Client: The target is an RNA polymerase sigma-70 ECF-like HTH domain-containing protein from Planctomyces sp. SH-PL14, and the binder is a nanobody. Both are numbered sequentially along the chain shown.
Target sequence: MSGLPDDYEARLAVLEDPTLKRVAILGLEGLDVIDIAGILGVTQVYVRRRLQIIRLIWAEKWSPPDFGQPDGLPR
Starting binder sequence: QVQLQESGGGLVQAGGSLRLTCALSERASDDDVLGWFRQPPGKEREFVASLLVSDGSTHYTDSVKGRFTISRDNAENTLYLQMNSLKTEDTAVYYCAALVLRGSPGIPDYLYWGQGTQVTVSS

Computed backbone of the complex, before any changes:
Amino acid sequence: MSGLPDDYEARLAVLEDPTLKRVAILGLEGLDVIDIAGILGVTQVYVRRRLQIIRLIWAEKWSPPDFGQPDGLPR
Amino acid sequence: QVQLQESGGGLVQAGGSLRLTCALSERASDDDVLGWFRQPPGKEREFVASLLVSDGSTHYTDSVKGRFTISRDNAENTLYLQMNSLKTEDTAVYYCAALVLRGSPGIPDYLYWGQGTQVTVSS
Repeated sequence: MSGLPDDYEARLAVLEDPTLKRVAILGLEGLDVIDIAGILGVTQVYVRRRLQIIRLIWAEKWSPPDFGQPDGLPR
Repeated sequence: QVQLQESGGGLVQAGGSLRLTCALSERASDDDVLGWFRQPPGKEREFVASLLVSDGSTHYTDSVKGRFTISRDNAENTLYLQMNSLKTEDTAVYYCAALVLRGSPGIPDYLYWGQGTQVTVSS
């Protein structure tokens, strides 16, 4: 019943900035942008900006995804 | 297919400045994320800075905050990295990158890289 990806620890380790890491943790737990923003006390735009940065950083280490393959983060 | 070409690298003394330029072969779309990475000698490539095309917002790794500025010229289809107050630890091959996000199901996102430009900061 775990929703966490197999490379969870490695993905978080490359996110040095804690504002990115907090967003990534909540997204990997299955929360959507609205819920993440509410929990962190920030705007949805703040969350979406961080998600885009996270995707860039992860793409360097973990090749761009195949057809329909999710990175586990909300859009 | 987008092609990226960096320029502006070179040898500079510590405390100096350089401006890196990245020419993109195609205009970036609003969904794209542009960025700079660097690979120091004997180390893995690491994130430096990013710019979101949609609203121009930027993000920097802690070691370059306040010294480096990422920016974009929409008309010239060009990404810049202004590097001020350079330190010897900034010595690296610098790469520009573009993450091209696709909105359509079944079409994957793509990360494109330039060939890199060498920056060497001497004491």
How does the starting design sit?

Consultant: Everything here, the structures and the outcomes alike, is computed; no assay has tested any of it. In the model, the nanobody lies mainly against target helices. Its greasy patch is V33 in CDR1 on the target's Q52 and L56, L52 in CDR2 on R49 and Q52, L99 in CDR3 on R55 and L56, and L111 in CDR3 on A59 and P64. Framework residues F37, F47 and W113 add contacts with L56, E60 and I57. Around this run four modelled salt bridges, each written binder residue first: E44 to K61, R45 to E60, D55 to R49 and D109 to R75. H59 in CDR2 hydrogen-bonds to D17 and also touches L20 and I53. This design is the first reference, meaning the best design so far.

Client: Trial 1 combines V33M in CDR1 with D55G in CDR2. What happens?

Consultant: The pair is predicted to diminish binding, so the reference stays. V33 touches Q52 and L56, while D55 pairs with R49. The model finds no reliable placement for the variant, so its new contacts can't be read. Glycine has no charge to offer R49, which may contribute, but the two edits aren't separated.

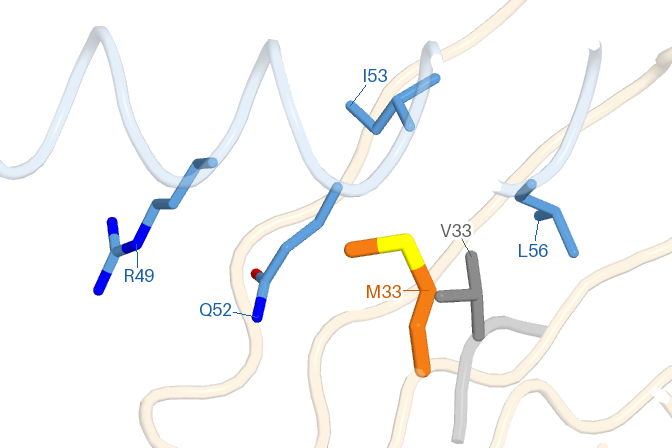
Close-up of V33M, with the old side chain gray, the new one orange and the target's R49, Q52, I53 and L56 blue. These views use one predicted model apiece and draw its polar contacts as dashes; the discussion ignores those that don't recur across predictions.

Client: Trial 2 is a single edit in CDR3, L99W. How does it fare?

Consultant: Binding is predicted to diminish, and L99 is kept. The leucine rests on the target's R55 and L56. Tryptophan is also greasy but much bulkier, so size is the likelier problem. That remains an inference, because the variant's own pose is uncertain.

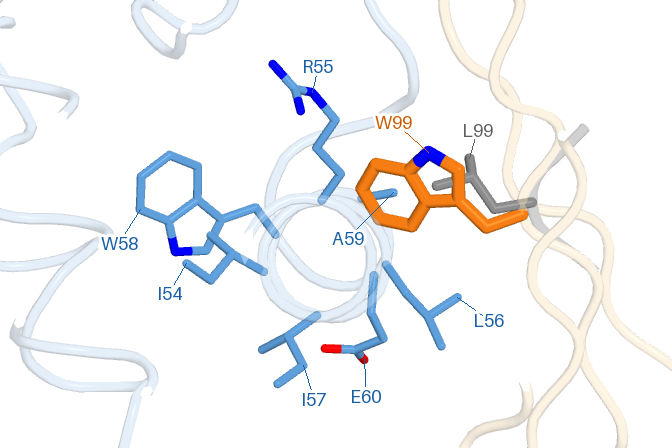
Close-up of L99W laid onto the earlier design's pose, near the target's R55, L56, A59 and E60.

Client: Trial 3 joins L52I in CDR2 to D109A in CDR3. What is the outcome?

Consultant: This combination, too, is predicted to diminish binding, and neither edit is carried forward. L52 covers R49 and Q52, and D109 forms a salt bridge with R75. Alanine can't supply that negative charge, a plausible part of the loss. Isoleucine is about as greasy as leucine but differently shaped, and its share is unknown.

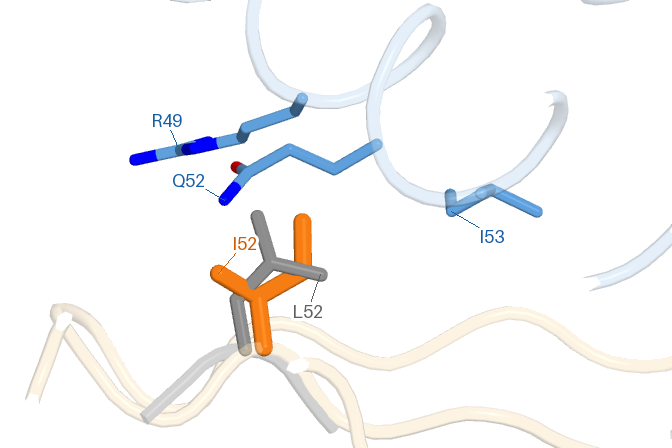
Close-up of L52I, with the target's R49, Q52 and I53.

Client: Trial 4 has L52I again, this time with G35D in CDR1. Does the result differ?

Consultant: No: it is predicted to diminish binding, and the reference is unchanged. G35 comes only marginally near the target's L56. Aspartate puts a charge beside that greasy residue, which may be unwelcome. With L52I present as well, blame can't be assigned, and the contacts after the change aren't dependable.

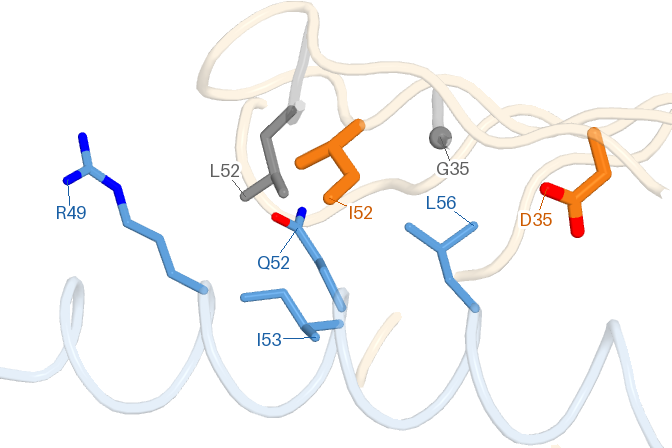
Close-up of L52I and G35D, with the target's R49, Q52, I53 and L56.

Client: Trial 5 tests position 35 alone, with G35R. What do the predictions say?

Consultant: They say the edit is predicted to diminish binding, so G35 remains. Here the result belongs to one change. Arginine carries the opposite charge to aspartate, so the sign of the charge is an unlikely explanation for both results. A large charged group where glycine has no side chain, close to L56, is a simpler one.

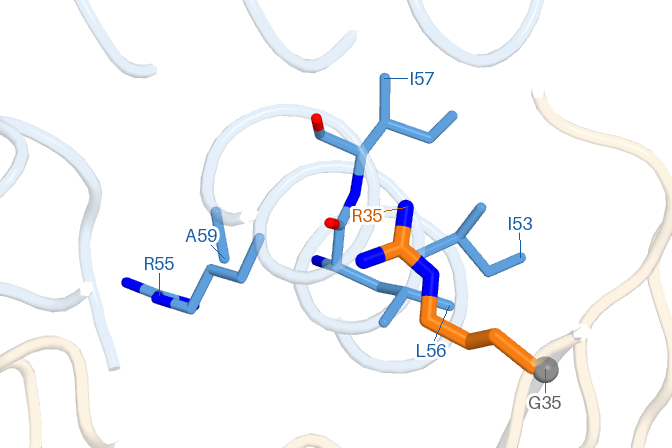
Close-up of G35R laid onto the earlier design's pose, near the target's I53, R55, L56, I57 and A59.

Client: Trial 6 makes two edits in CDR3, D109N and L111P. Where does that lead?

Consultant: To a predicted drop in binding; both original residues stay. D109 pairs with R75, and L111 lies on A59 and P64. Asparagine is similar in size to aspartate but neutral, so the charge pairing would be lost. Proline may matter just as much, and the model doesn't settle on a pose that could tell them apart.

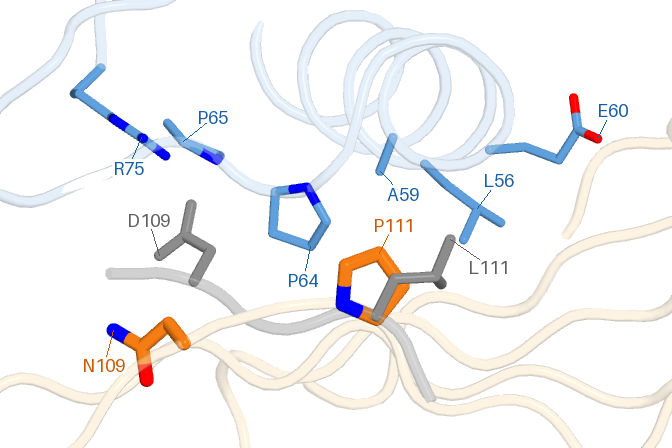
Close-up of L111P and D109N laid onto the earlier design's pose, near the target's A59, E60, P64 and R75.

Client: Trial 7 pairs H59F in CDR2 with L99R in CDR3. How does it compare?

Consultant: It is predicted to diminish binding, and the reference holds. H59 hydrogen-bonds to D17 and touches L20 and I53, while L99 meets R55 and L56. Arginine at 99 would bring positive charge towards the target's own R55, a likely source of repulsion. Phenylalanine also gives up histidine's polar group, so the cause stays shared.

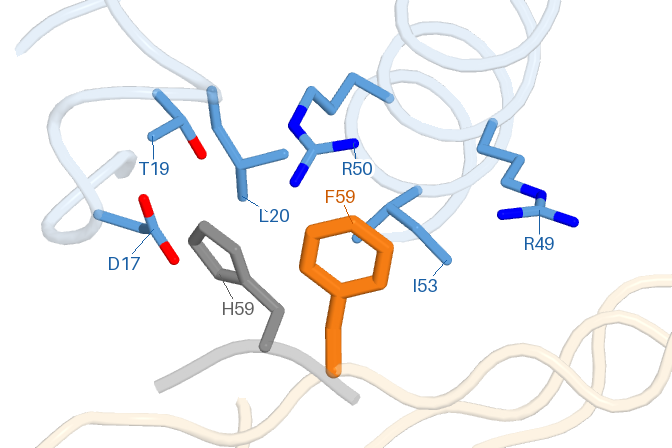
Close-up of H59F, with the target's D17, L20, R49 and I53.

Client: Trial 8 changes S50P in CDR2 and G106S in CDR3. What is predicted?

Consultant: The pair is predicted to boost binding, and both edits enter the reference. S50 only grazes I53 and L56, whereas P50 makes fuller contact with I53. The whole pose shifts, and F47 and L52 also reach I53. S106 has no lasting contact of its own. More nonpolar contact around I53 may help, though the two edits aren't tested apart.

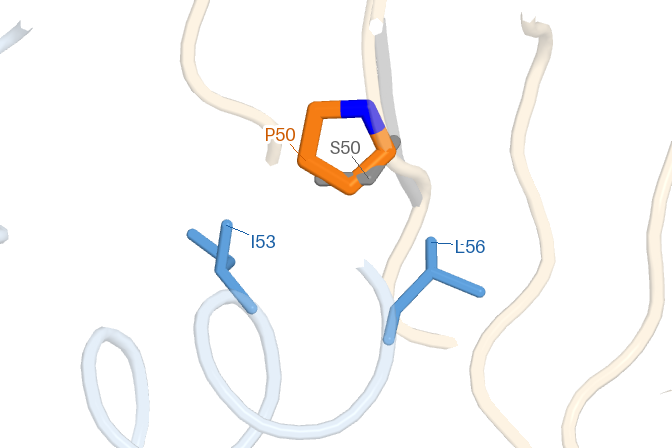
Close-up of S50P, with the target's I53 and L56.

Client: Trial 9 is L111Q in CDR3, on its own. What does it do?

Consultant: It is predicted to diminish binding strongly, so L111 stays. In the current reference this leucine sits against A59 and E60. Glutamine is of similar length but polar, so it probably makes a poorer partner for nonpolar surface such as A59. The variant's own contacts can't be trusted.

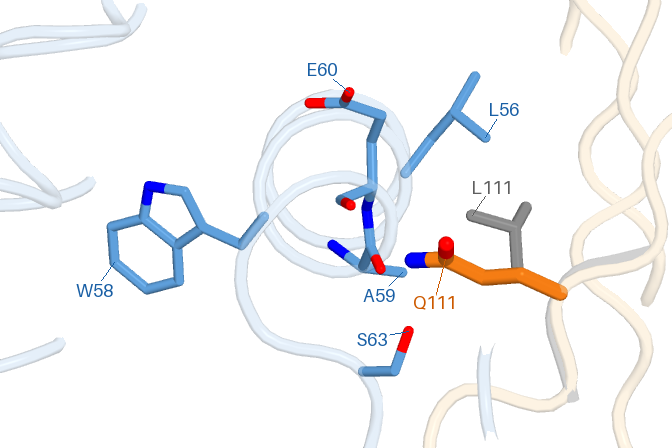
Close-up of L111Q laid onto the earlier design's pose, near the target's L56, A59 and E60.

Client: Trial 10 puts serine back at position 50 with P50S and adds Y110S in CDR3. And the result?

Consultant: The combination is predicted to boost binding. The new reference has S50 again, keeps S106 and gains S110. The contacts of P50, F47 and L52 with I53 disappear, as does L111's with E60. In exchange, CDR3 settles differently: P105 forms a backbone-to-backbone hydrogen bond with G68, S106 reaches F67 and D109 touches P64. S110 itself only brushes P64, so the contacts don't show which edit matters.

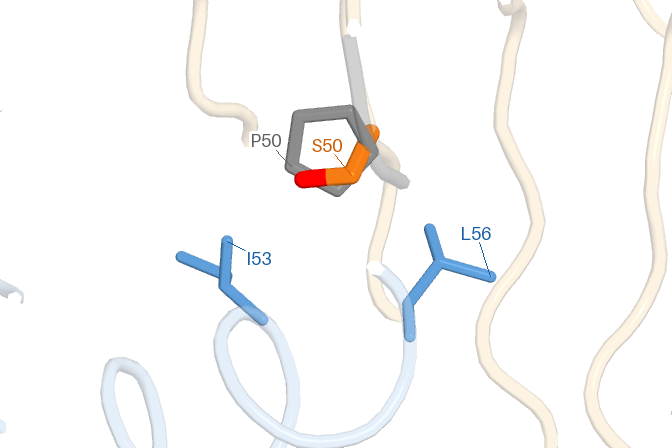
Close-up of P50S, with the target's I53 and L56.

Client: Trial 11 is P105S in CDR3. Does it move the prediction?

Consultant: Hardly: binding is predicted to stay about the same, and P105 is retained. Both residues make the backbone-to-backbone hydrogen bond with G68. Since that link doesn't depend on the side chain, swapping the side chain plausibly costs little.

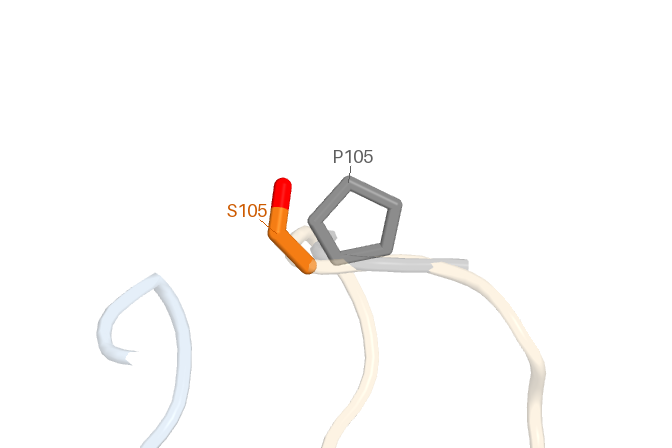
Close-up of P105S, where no target residue is close enough to be drawn.

Client: Trial 12 brings L99W back, now with H59N in CDR2. What follows?

Consultant: A large predicted loss of binding, and neither edit is kept. H59 contacts D17, L20 and I53, and L99 contacts R55 and L56. L99W is already unfavorable alone in trial 2, so tryptophan's bulk may be at work again. How much H59N adds is unclear, especially as the reference has changed since then.

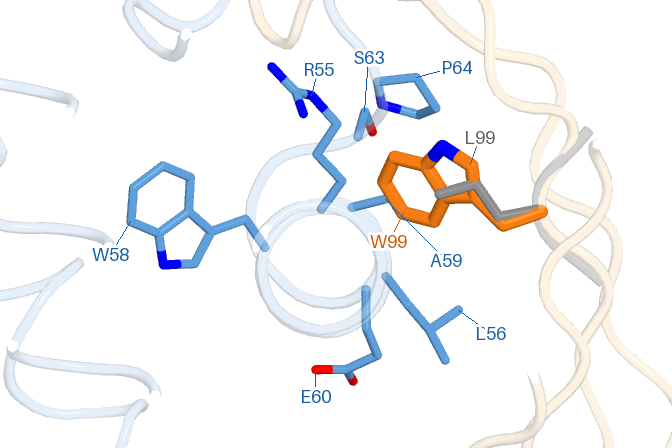
Close-up of L99W laid onto the earlier design's pose, near the target's R55, L56, A59 and E60.

Client: Trial 13 is S54I in CDR2. How does that turn out?

Consultant: This edit is predicted to boost binding, and I54 joins the reference. S54 has no stable contact with the target; I54 lies against R49. Isoleucine's larger nonpolar side chain probably buries more surface there. The wider picture is mixed. D62 gains a backbone hydrogen bond to E16 but also brings its negative charge near that residue's, and contacts from F37, R45 and S57 are lost.

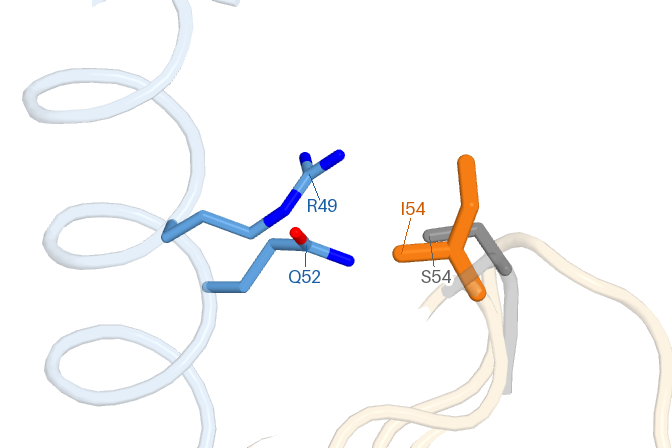
Close-up of S54I, with the target's R49 and Q52.

Client: Trial 14 trims two positions, V33T in CDR1 and L52G in CDR2. What is the effect?

Consultant: The two together are predicted to diminish binding by a wide margin, so V33 and L52 stay. T33 still touches L56 but loses Q52, while G52 leaves R49 and barely meets Q52. I54 also comes away from R49. Some contacts return, including H59's hydrogen bond to D17, but they don't make up for it. Less greasy surface is the likely reason, with the split between the edits unknown.

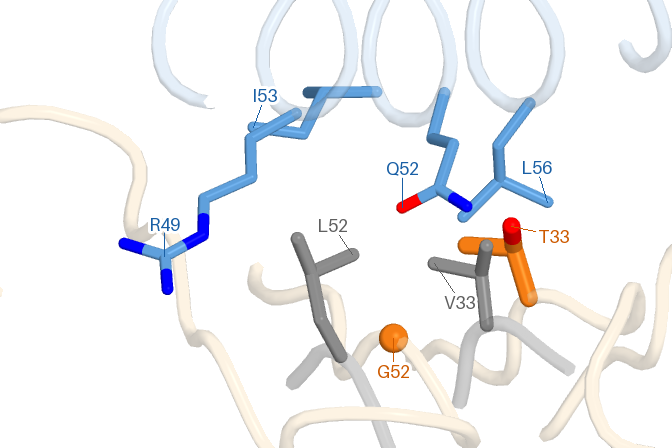
Close-up of V33T and L52G, with the target's R49, Q52, I53 and L56.

Client: Trial 15 combines H59V in CDR2 with P105L in CDR3. What comes of it?

Consultant: Binding is predicted to diminish sharply, and the reference stands. H59 rests on D17, L20 and I53, while P105 is only just in reach of G68. Valine is smaller than histidine and can't form side-chain hydrogen bonds, which may weaken the contact with D17. P105L could contribute too, and the uncertain pose doesn't resolve it.

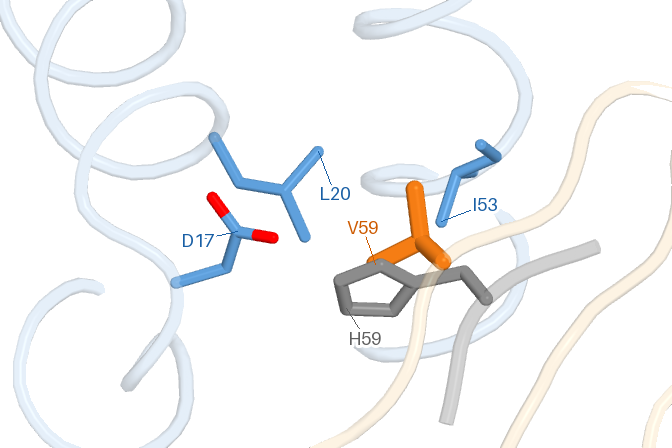
Close-up of H59V, with the target's D17, L20 and I53.

Client: Trial 16 places S50R and D55Y together in CDR2. What is the verdict?

Consultant: The pair is predicted to diminish binding greatly, and neither edit is adopted. S50 lies at the edge of I53 and L56, and D55 holds a salt bridge with R49. Tyrosine lacks the negative charge for that bridge, and arginine adds a positive one to the same region. Either could be responsible.

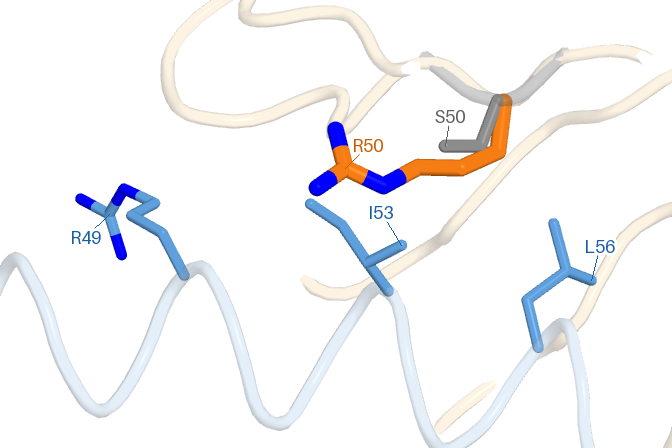
Close-up of S50R laid onto the earlier design's pose, near the target's R49, I53 and L56.

Client: Which design is best overall, then?

Consultant: It is the reference from trial 13, which differs from the start by S54I, G106S and Y110S. It is predicted to bind far better than the starting design, though confidence in its modelled interface is only moderate.
Final binder sequence: QVQLQESGGGLVQAGGSLRLTCALSERASDDDVLGWFRQPPGKEREFVASLLVIDGSTHYTDSVKGRFTISRDNAENTLYLQMNSLKTEDTAVYYCAALVLRGSPSIPDSLYWGQGTQVTVSS

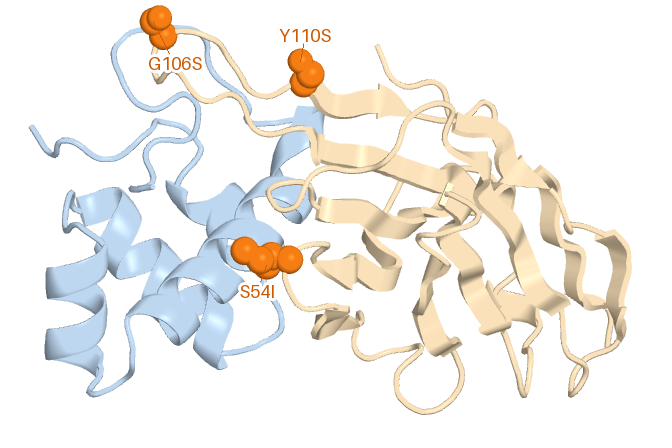
The whole final complex, with the target pale blue, the binder pale orange and the side chains that differ from the start shown as orange spheres.

Client: What does this target want from a binder?

Consultant: The predictions favor a greasy core with charges matched around it. L99 and L111 have the clearest support. Against R55 and L56, position 99 favors leucine over bulky tryptophan; against A59 and E60, position 111 favors leucine over polar glutamine. V33 and L52 also seem to want nonpolar side chains that fit Q52, L56 and R49, but their replacements are only tested in pairs. At position 54, isoleucine against R49 is favored over serine.

Among the charges, keeping aspartate at 55 for R49 and at 109 for R75 is the sensible default, although no trial isolates either one. The same doubt applies to H59 beside D17, L20 and I53: phenylalanine, asparagine and valine all appear in losing pairs. E44 with K61 and R45 with E60 persist in the final model but are never tested.

Position 35 is best left as glycine, since arginine alone is unfavorable there. Position 50 accepts serine or proline in improving combinations, while arginine appears only in a losing pair. Position 105 tolerates serine, consistent with its backbone contact to G68. G106S and Y110S each arrive with another edit, so their separate value is open. The things to avoid are bulk at 99, polarity at 111, a large charged group at 35 and, more tentatively, the loss of a matched charge at the rim.